# Side-chain substitutions in a nanobody against riboflavin synthase

The target was riboflavin synthase from an Actinomycetota bacterium, possibly a single domain of it.

Target sequence: MFTGIVEELGRVVTREGSRLRIAATTVLEDSEMGASIAVNGCCLTLVATDSSSWWEADVSAETYSRTNLGSLSPGDPVNLERPMALEVDGVAG

Starting nanobody, numbered sequentially: QVQLQESGGGLVQAGGSLRLSCAASGSISNILLMTWYRQAPGKQREWVATMTKGGGTKYASSVEGRFTLSRDNAKNTVYLQMNSLKPEDTAVYYCNLWSTRSDYWGQGTQVTVSS

The two are predicted to dock like this:
């Protein structure tokens, strides 16, 4: 579940075709391959990471056309948010 | 607080080489991205190359194969080796060291490539 509260301010490393690499720390602490991370409110899937400083998503052409992600350039700031963990309370969003 | 000093710019003929240095006044161990940008007169700032904390590098297509990032952690210094320089590489080059809590910039060093 995404709350809309920015958890971390990341930075674009590169955008090369469908691959968007983003520098971050906090959102990577519990993230696994296939995890969801919202980038400027757009939910993306983690497909690569060094587990500590950067991660990558594979962004479809449709996602680029429907969002502002297609205008991102290296060095641009991005808002990052992980989905809320609901393990203890059992409430699904 | 970290301060950055760029050096190594100058005038060089096309086909020549320069090595830019970005010396930090303190530890760079928490820096996530070590980046060079450049800006020619009348143009927007252009990304040139970035090294991540783990040492991986990425380059703008216009410089890939000609420019090489490196660092010396003992000296808290990042380098940009610039080979096969072209007139279109003429710009002020800026070093940026970034983490999620810090964004340090140098004052820039001029690179001029004559044909």
């Amino acid at each position: 579940m995404f709350t809309g509260i920015v958890e971390e301010l990341g930075r674009v490393v590169t955008r090369e075709g469908s691959r968007l690499r983003i520098a971050a720390t906090t959102v990577l602490e519990d993230s696994e391959m296939g995890a969801s991370i919202a980038v400027n409110g757009c939910c993306l899937t983690l497909v690569a990471t060094d587990s500590s400083s950067w991660w990558e998503a594979d962004v479809s052409a449709e996602t680029y056309s429907r969002t502002n992600l297609g205008s991102l350039s290296p060095g641009d700031p991005v808002n990052l948010e992980r989905p809320m963990a609901l393990e203890v309370d059992g409430v699904a969003g | 607080q970290v301060q950055l000093q760029e050096s190594g710019g100058g005038l060089v003929q096309a086909g020549g080489s320069l090595r830019l240095s970005c010396a930090a006044s303190g530890s760079i161990s928490n820096i996530l991205l070590m980046t060079w940008y450049r800006q020619a007169p009348g143009k927007q700032r252009e990304w040139v190359a970035t090294m991540t904390k783990g040492g991986g590098t990425k380059y703008a297509s216009s410089v890939e194969g000609r420019f090489t990032l490196s660092r010396d952690n003992a000296k808290n210094t990042v380098y940009l080796q610039m080979n096969s320089l072209k007139p279109e590489d003429t710009a002020v080059y800026y070093c940026n060291l970034w983490s999620t809590r810090s964004d340090y910039w140098g004052q820039g060093t001029q690179v001029t490539v004559s044909s």

All structures were predicted, and the binding outcomes were computed from their interfaces rather than measured.

## Packing by the CDR loops

The first design changed the nanobody's tryptophan 98 to phenylalanine, in CDR3, and was predicted to be strongly deleterious. The indole had rested against target Gly10, Arg11 and Ala23, whereas the smaller ring reached only Gly10 and Arg11. Binder Leu32 gained contact with target Ala24, which apparently did not compensate for the reduced aromatic surface.

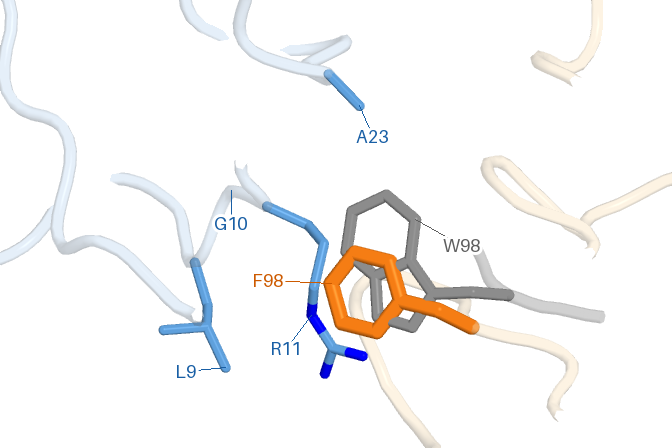
Tryptophan 98 to phenylalanine, with the old side chain in gray, the new one in orange and target Leu9, Gly10, Arg11 and Ala23 in blue. These views use one predicted model apiece and draw its polar contacts as dashes; the text counts only contacts that most of the models share.

Substituting threonine 100 to serine, also in CDR3, was predicted to be neutral, so the starting sequence remained the working design. Threonine had leaned on target Glu8, while serine, lacking the methyl group, only grazed Leu9 and Thr25. Binder Trp98 also lost target Ala23, suggesting that neither lost contact contributed much.

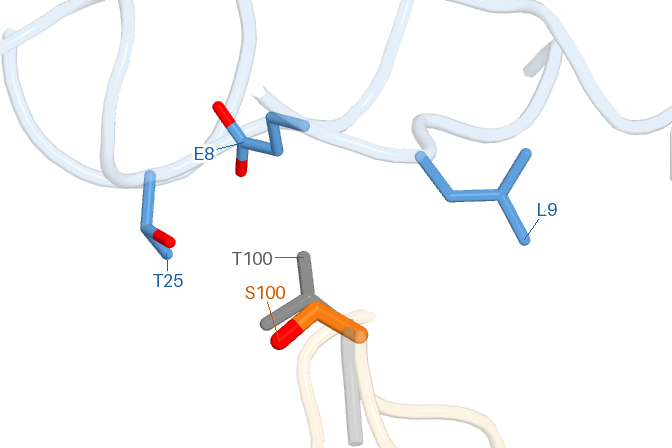
Threonine 100 to serine, with target Glu8, Leu9 and Thr25.

With threonine 52 to alanine, in CDR2, computed binding went down. Packing against target Trp54 gave way to marginal contact with Asp50, Ser53 and Trp54, and the nanobody shifted. Its Leu32 left target Thr25, its Leu33 moved from Arg11 and Val13 to Ser53, and its Tyr37 met target Pro74 and the Val13 backbone. Threonine may therefore have helped to set the orientation.

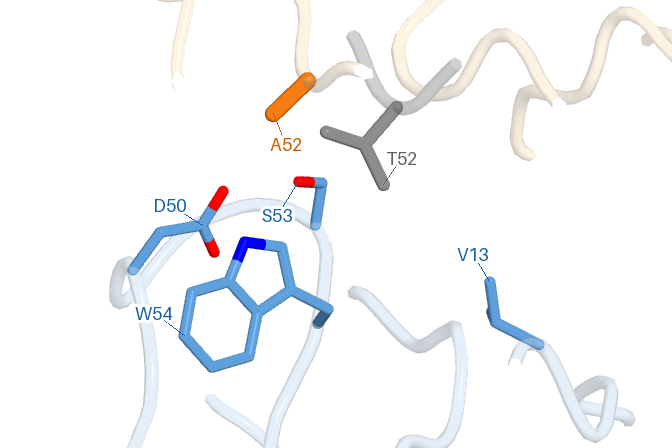
Threonine 52 to alanine, with target Val13, Asp50, Ser53 and Trp54.

In CDR1, leucine 33 to isoleucine was predicted to diminish binding greatly. Leucine had lain across target Arg11, Val13 and Ala23, but the variant could not be placed reliably on the target. Since the two residues are isomers, the likely cause was shape: isoleucine branches nearer the backbone and may have fitted these strands poorly.

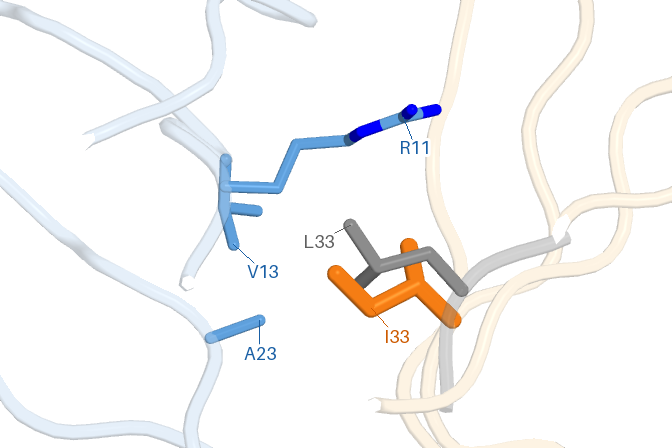
Leucine 33 to isoleucine, with target Arg11, Val13 and Ala23.

## The polar partners of target Arg11

Computed binding fell sharply on changing asparagine 96 to serine in CDR3. The amide had formed a hydrogen bond with target Arg11, and without it no dependable binding mode emerged. Serine can also accept hydrogen bonds, but it was probably too short to reach the guanidinium group.

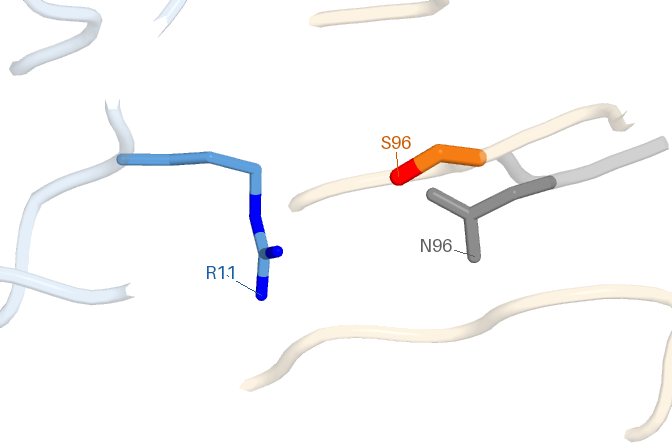
Asparagine 96 to serine, with target Arg11.

Aspartate 103 to serine, further along CDR3, was predicted to be highly deleterious. Aspartate had made a salt bridge with the same target arginine, and its replacement left the nanobody's position uncertain. A small neutral hydroxyl presumably could not stand in for a carboxylate opposite a positive charge.

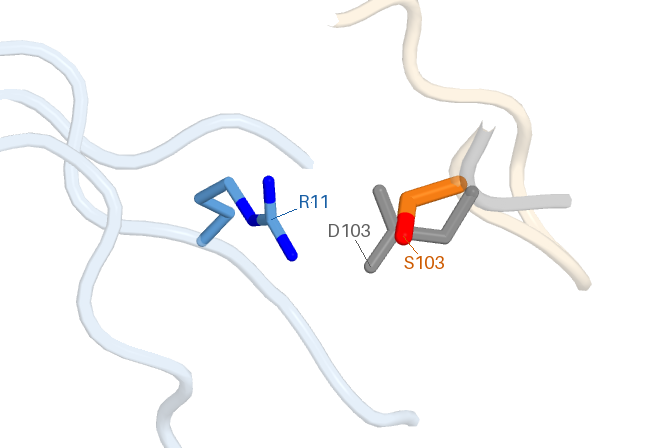
Aspartate 103 to serine, overlaid on the working design's pose, with target Arg11.

The design changing asparagine 96 to glycine was predicted to diminish binding severely. Glycine offered no side chain to bond with target Arg11, and the complex was again poorly defined. Added backbone flexibility may have contributed, although the similar result with serine pointed to the missing amide.

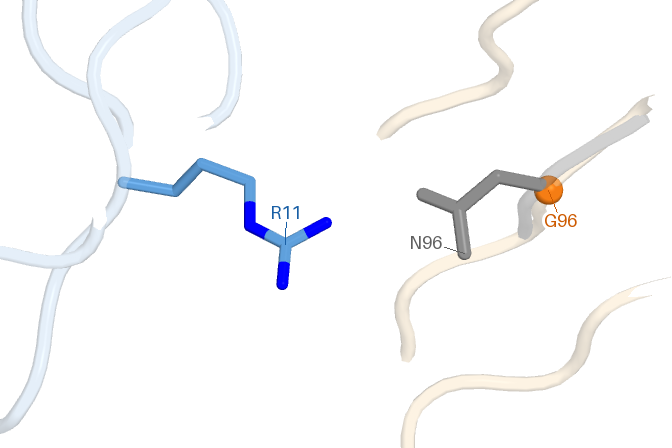
Asparagine 96 to glycine, overlaid on the working design's pose, with target Arg11.

## CDR1 against the target loops

Leucine 32 to glycine sent computed binding steeply down. Leucine had nestled against the target loop residues Thr25 and Ser53, and the variant found no convincing placement. Removing the side chain probably cost nonpolar packing and may also have loosened CDR1.

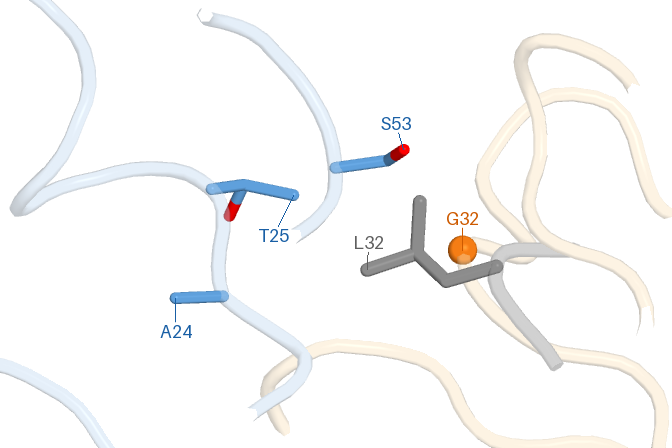
Leucine 32 to glycine, with target Ala24, Thr25 and Ser53.

At the same position, leucine 32 to phenylalanine was predicted to be very deleterious. No reliable arrangement replaced the one in which leucine met target Thr25 and Ser53. As neither removal nor enlargement was tolerated, the site seemed to require a side chain of leucine's size and shape.

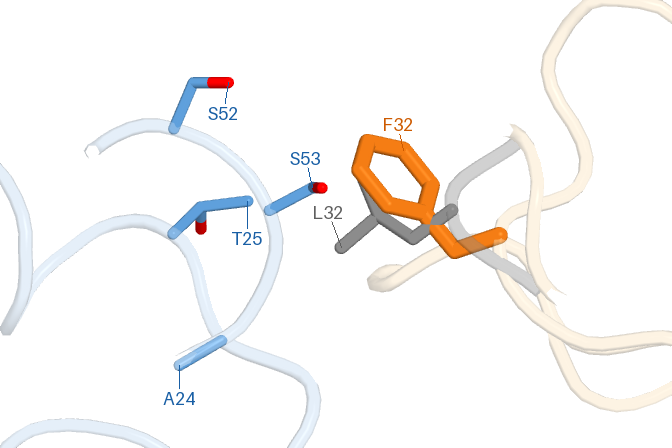
Leucine 32 to phenylalanine, with target Ala24, Thr25, Ser52 and Ser53.

## The CDR3 and CDR2 contact surfaces

Threonine 100 to glutamine was predicted to boost binding, and this variant became the working design. Where threonine had simply rested on target Glu8, glutamine formed hydrogen bonds with Glu8, Thr25 and the backbone of Leu9. Its longer reach, ending in an amide that both donates and accepts, plausibly suited this polar patch. Binder Trp98 lost target Ala23, again suggesting that this contact was dispensable.

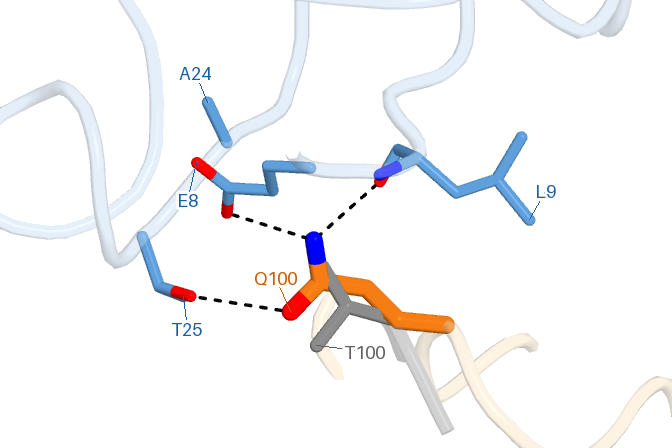
Threonine 100 to glutamine, with target Glu8, Leu9, Ala24 and Thr25.

On the Gln100 background, glycine 54 to glutamine in CDR2 lowered computed binding markedly. Glycine had skimmed target Ser53, and glutamine made only glancing contact with Asp50 and Ser52, while binder Gln100 lost its hydrogen bond to target Thr25. These modest changes did not fully explain so large a drop, though CDR2 may have needed glycine's conformational freedom.

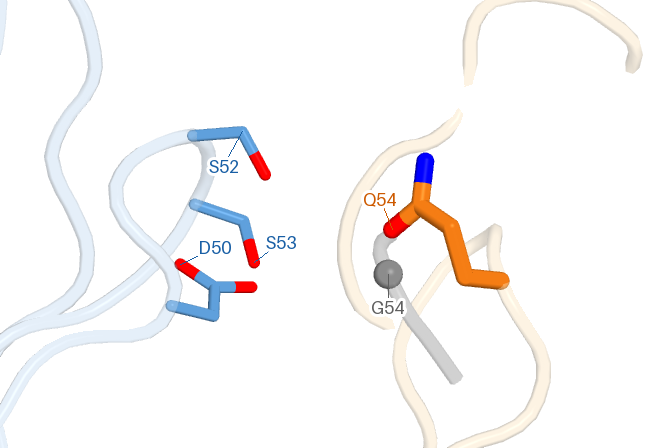
Glycine 54 to glutamine, with target Asp50, Ser52 and Ser53.

Changing aspartate 103 to asparagine was predicted to be strongly deleterious. The salt bridge to target Arg11 became simple packing, and the nanobody slid much as it had with Ala52, its Leu32 leaving target Thr25 and its Leu33 leaving Arg11 and Val13. Because asparagine keeps aspartate's approximate shape, this result and the serine design together implicated the negative charge.

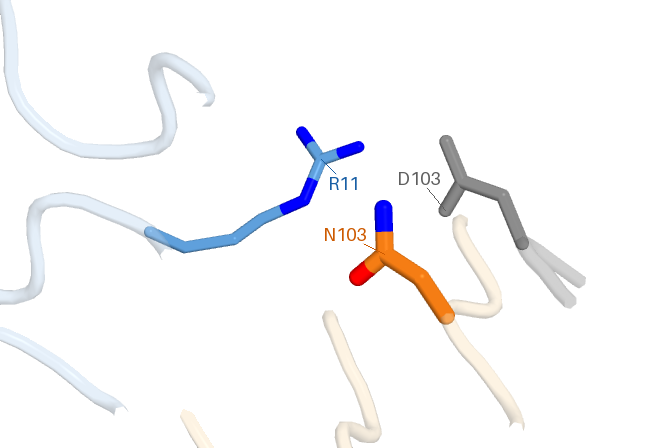
Aspartate 103 to asparagine, with target Arg11.

A large fall in computed binding followed tryptophan 98 to tyrosine. In the working design the indole covered target Leu9, Gly10 and Arg11, of which tyrosine retained only Arg11. Hydrogen bonds from binder Asn96 to target Arg11 and from binder Gln100 to the target Leu9 backbone also disappeared, so the fused ring may have helped to position its neighbours.

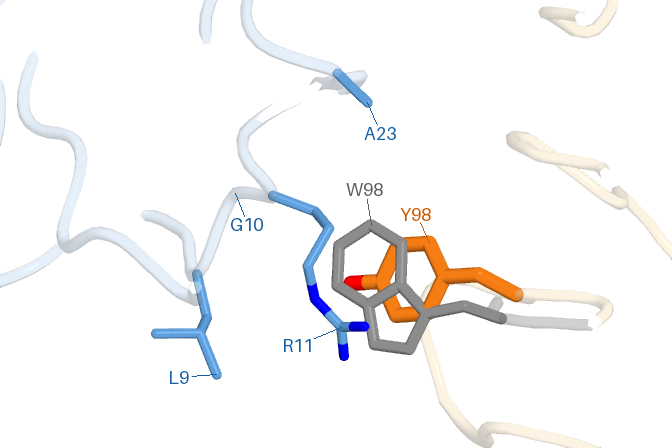
Tryptophan 98 to tyrosine, with target Leu9, Gly10, Arg11 and Ala23.

Glycine 54 to glutamate was predicted to diminish binding greatly. Glycine's light contact with target Ser53 vanished, and glutamate found no consistent partner. The nanobody moved, bringing its Tyr37 to target Pro74 and the Val12 backbone, while its CDR1 leucines lost Thr25, Arg11 and Val13. Repulsion from target Asp50 was possible, but neutral glutamine had also fared badly, making bulk or backbone geometry the likelier shared cause.

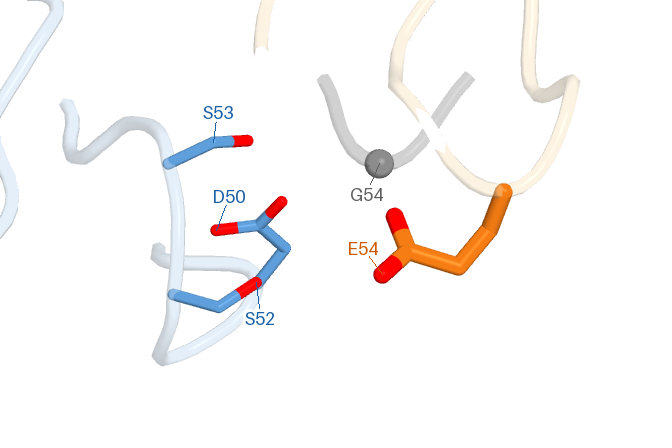
Glycine 54 to glutamate, with target Asp50, Ser52 and Ser53.

For tryptophan 98 to aspartate, computed binding dropped steeply. The broad contact with target Leu9, Gly10 and Arg11 gave way to a complex too uncertain to interpret. Although a carboxylate could in principle pair with the arginine, all the substitutions here were consistent with a need for the indole's large, flat surface.

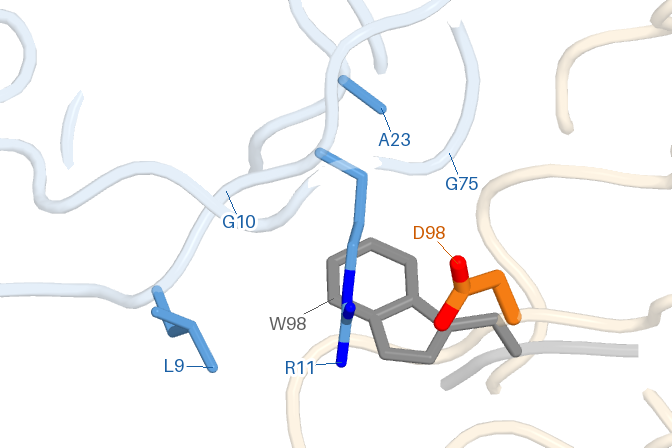
Tryptophan 98 to aspartate, with target Leu9, Gly10, Arg11, Ala23 and Gly75.

Glutamine 100 to lysine was predicted to be deleterious. Lysine lay against target Glu8 and Thr25 and hydrogen bonded with Thr25 and Thr26, but gave up glutamine's bonds to Glu8 and the Leu9 backbone. No salt bridge to Glu8 appeared, suggesting that the amide's bonding geometry mattered more here than complementary charge.

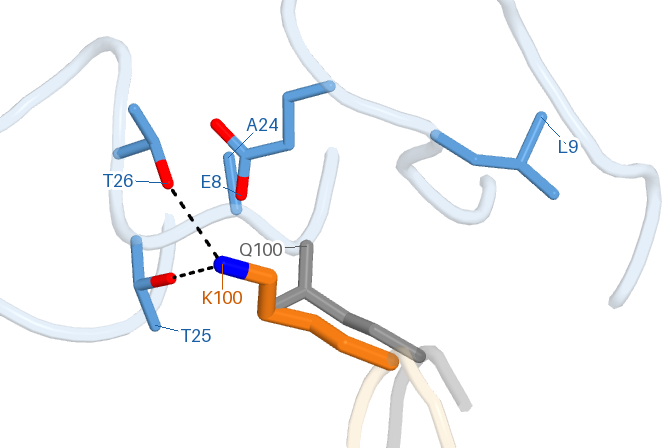
Glutamine 100 to lysine, with target Glu8, Leu9, Ala24, Thr25 and Thr26.

## CDR2 beside target Val13

Computed binding went up with threonine 50 to serine, which joined Gln100 in the working design. Threonine had pressed against target Val13, whereas serine scarcely reached it, and the backbone of binder Gly54 gained a hydrogen bond to target Ser53. Removing the methyl group may have let CDR2 settle more favorably against the target loop.

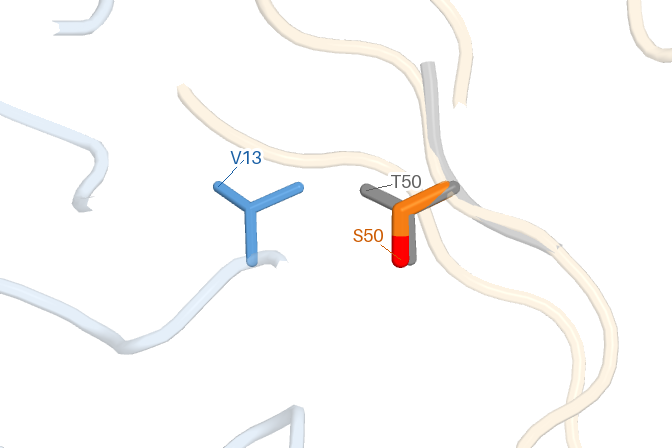
Threonine 50 to serine, with target Val13.

Lysine 58 to histidine was predicted to be highly deleterious. Both residues contacted target Val13, Thr14 and Arg21, but histidine exchanged the salt bridge with Glu16 for a hydrogen bond with Arg21. Binder Thr52 gained target Val13, while binder Leu32 lost Ala23, Ala24 and Ser53. The lost salt bridge and CDR1 packing apparently outweighed any relief from removing a positive charge near Arg21.

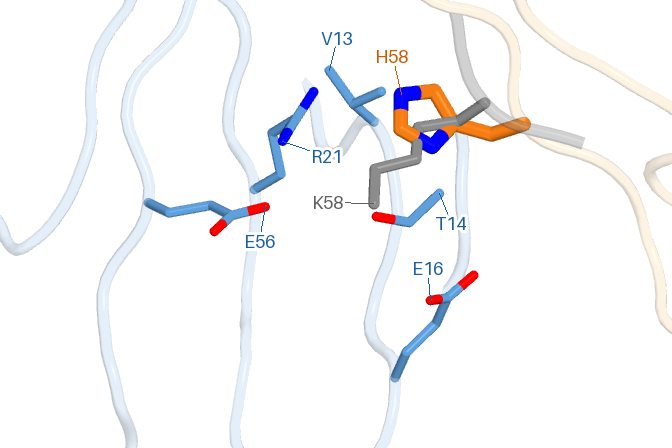
Lysine 58 to histidine, with target Val13, Thr14, Glu16, Arg21 and Glu56.

## The interface as a whole

The best design combined threonine 100 to glutamine with threonine 50 to serine. Its interface was confidently modelled, and its predicted binding was far better than that of the starting nanobody.

Final sequence: QVQLQESGGGLVQAGGSLRLSCAASGSISNILLMTWYRQAPGKQREWVASMTKGGGTKYASSVEGRFTLSRDNAKNTVYLQMNSLKPEDTAVYYCNLWSQRSDYWGQGTQVTVSS

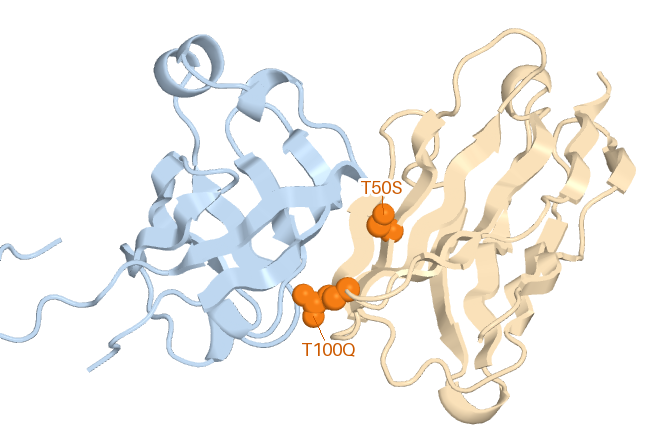
The final complex, with the target in pale blue, the nanobody in pale orange and its substituted Ser50 and Gln100 side chains as orange spheres.

The predictions favored a binder that surrounded target Arg11 with a negative charge at position 103, an asparagine amide at 96 and a tryptophan ring at 98. Leucines at 32 and 33 supplied closely fitted nonpolar packing, and glutamine at 100 bonded to target Glu8, Leu9 and Thr25. In CDR2, the preferred residues were a small serine at 50, threonine at 52 against target Ser53 and Trp54, glycine at 54, and lysine at 58 opposite target Glu16. Framework Trp47 contacted target Thr14 and Pro74, but was never varied.

The models argued against neutralizing binder Asp103, replacing Lys58 with histidine, shrinking Trp98, Asn96 or Thr52, reshaping either leucine, or placing a long side chain at 54 or lysine at 100. They favored preserving the contacts around target Arg11 while adding hydrogen bonds beside them.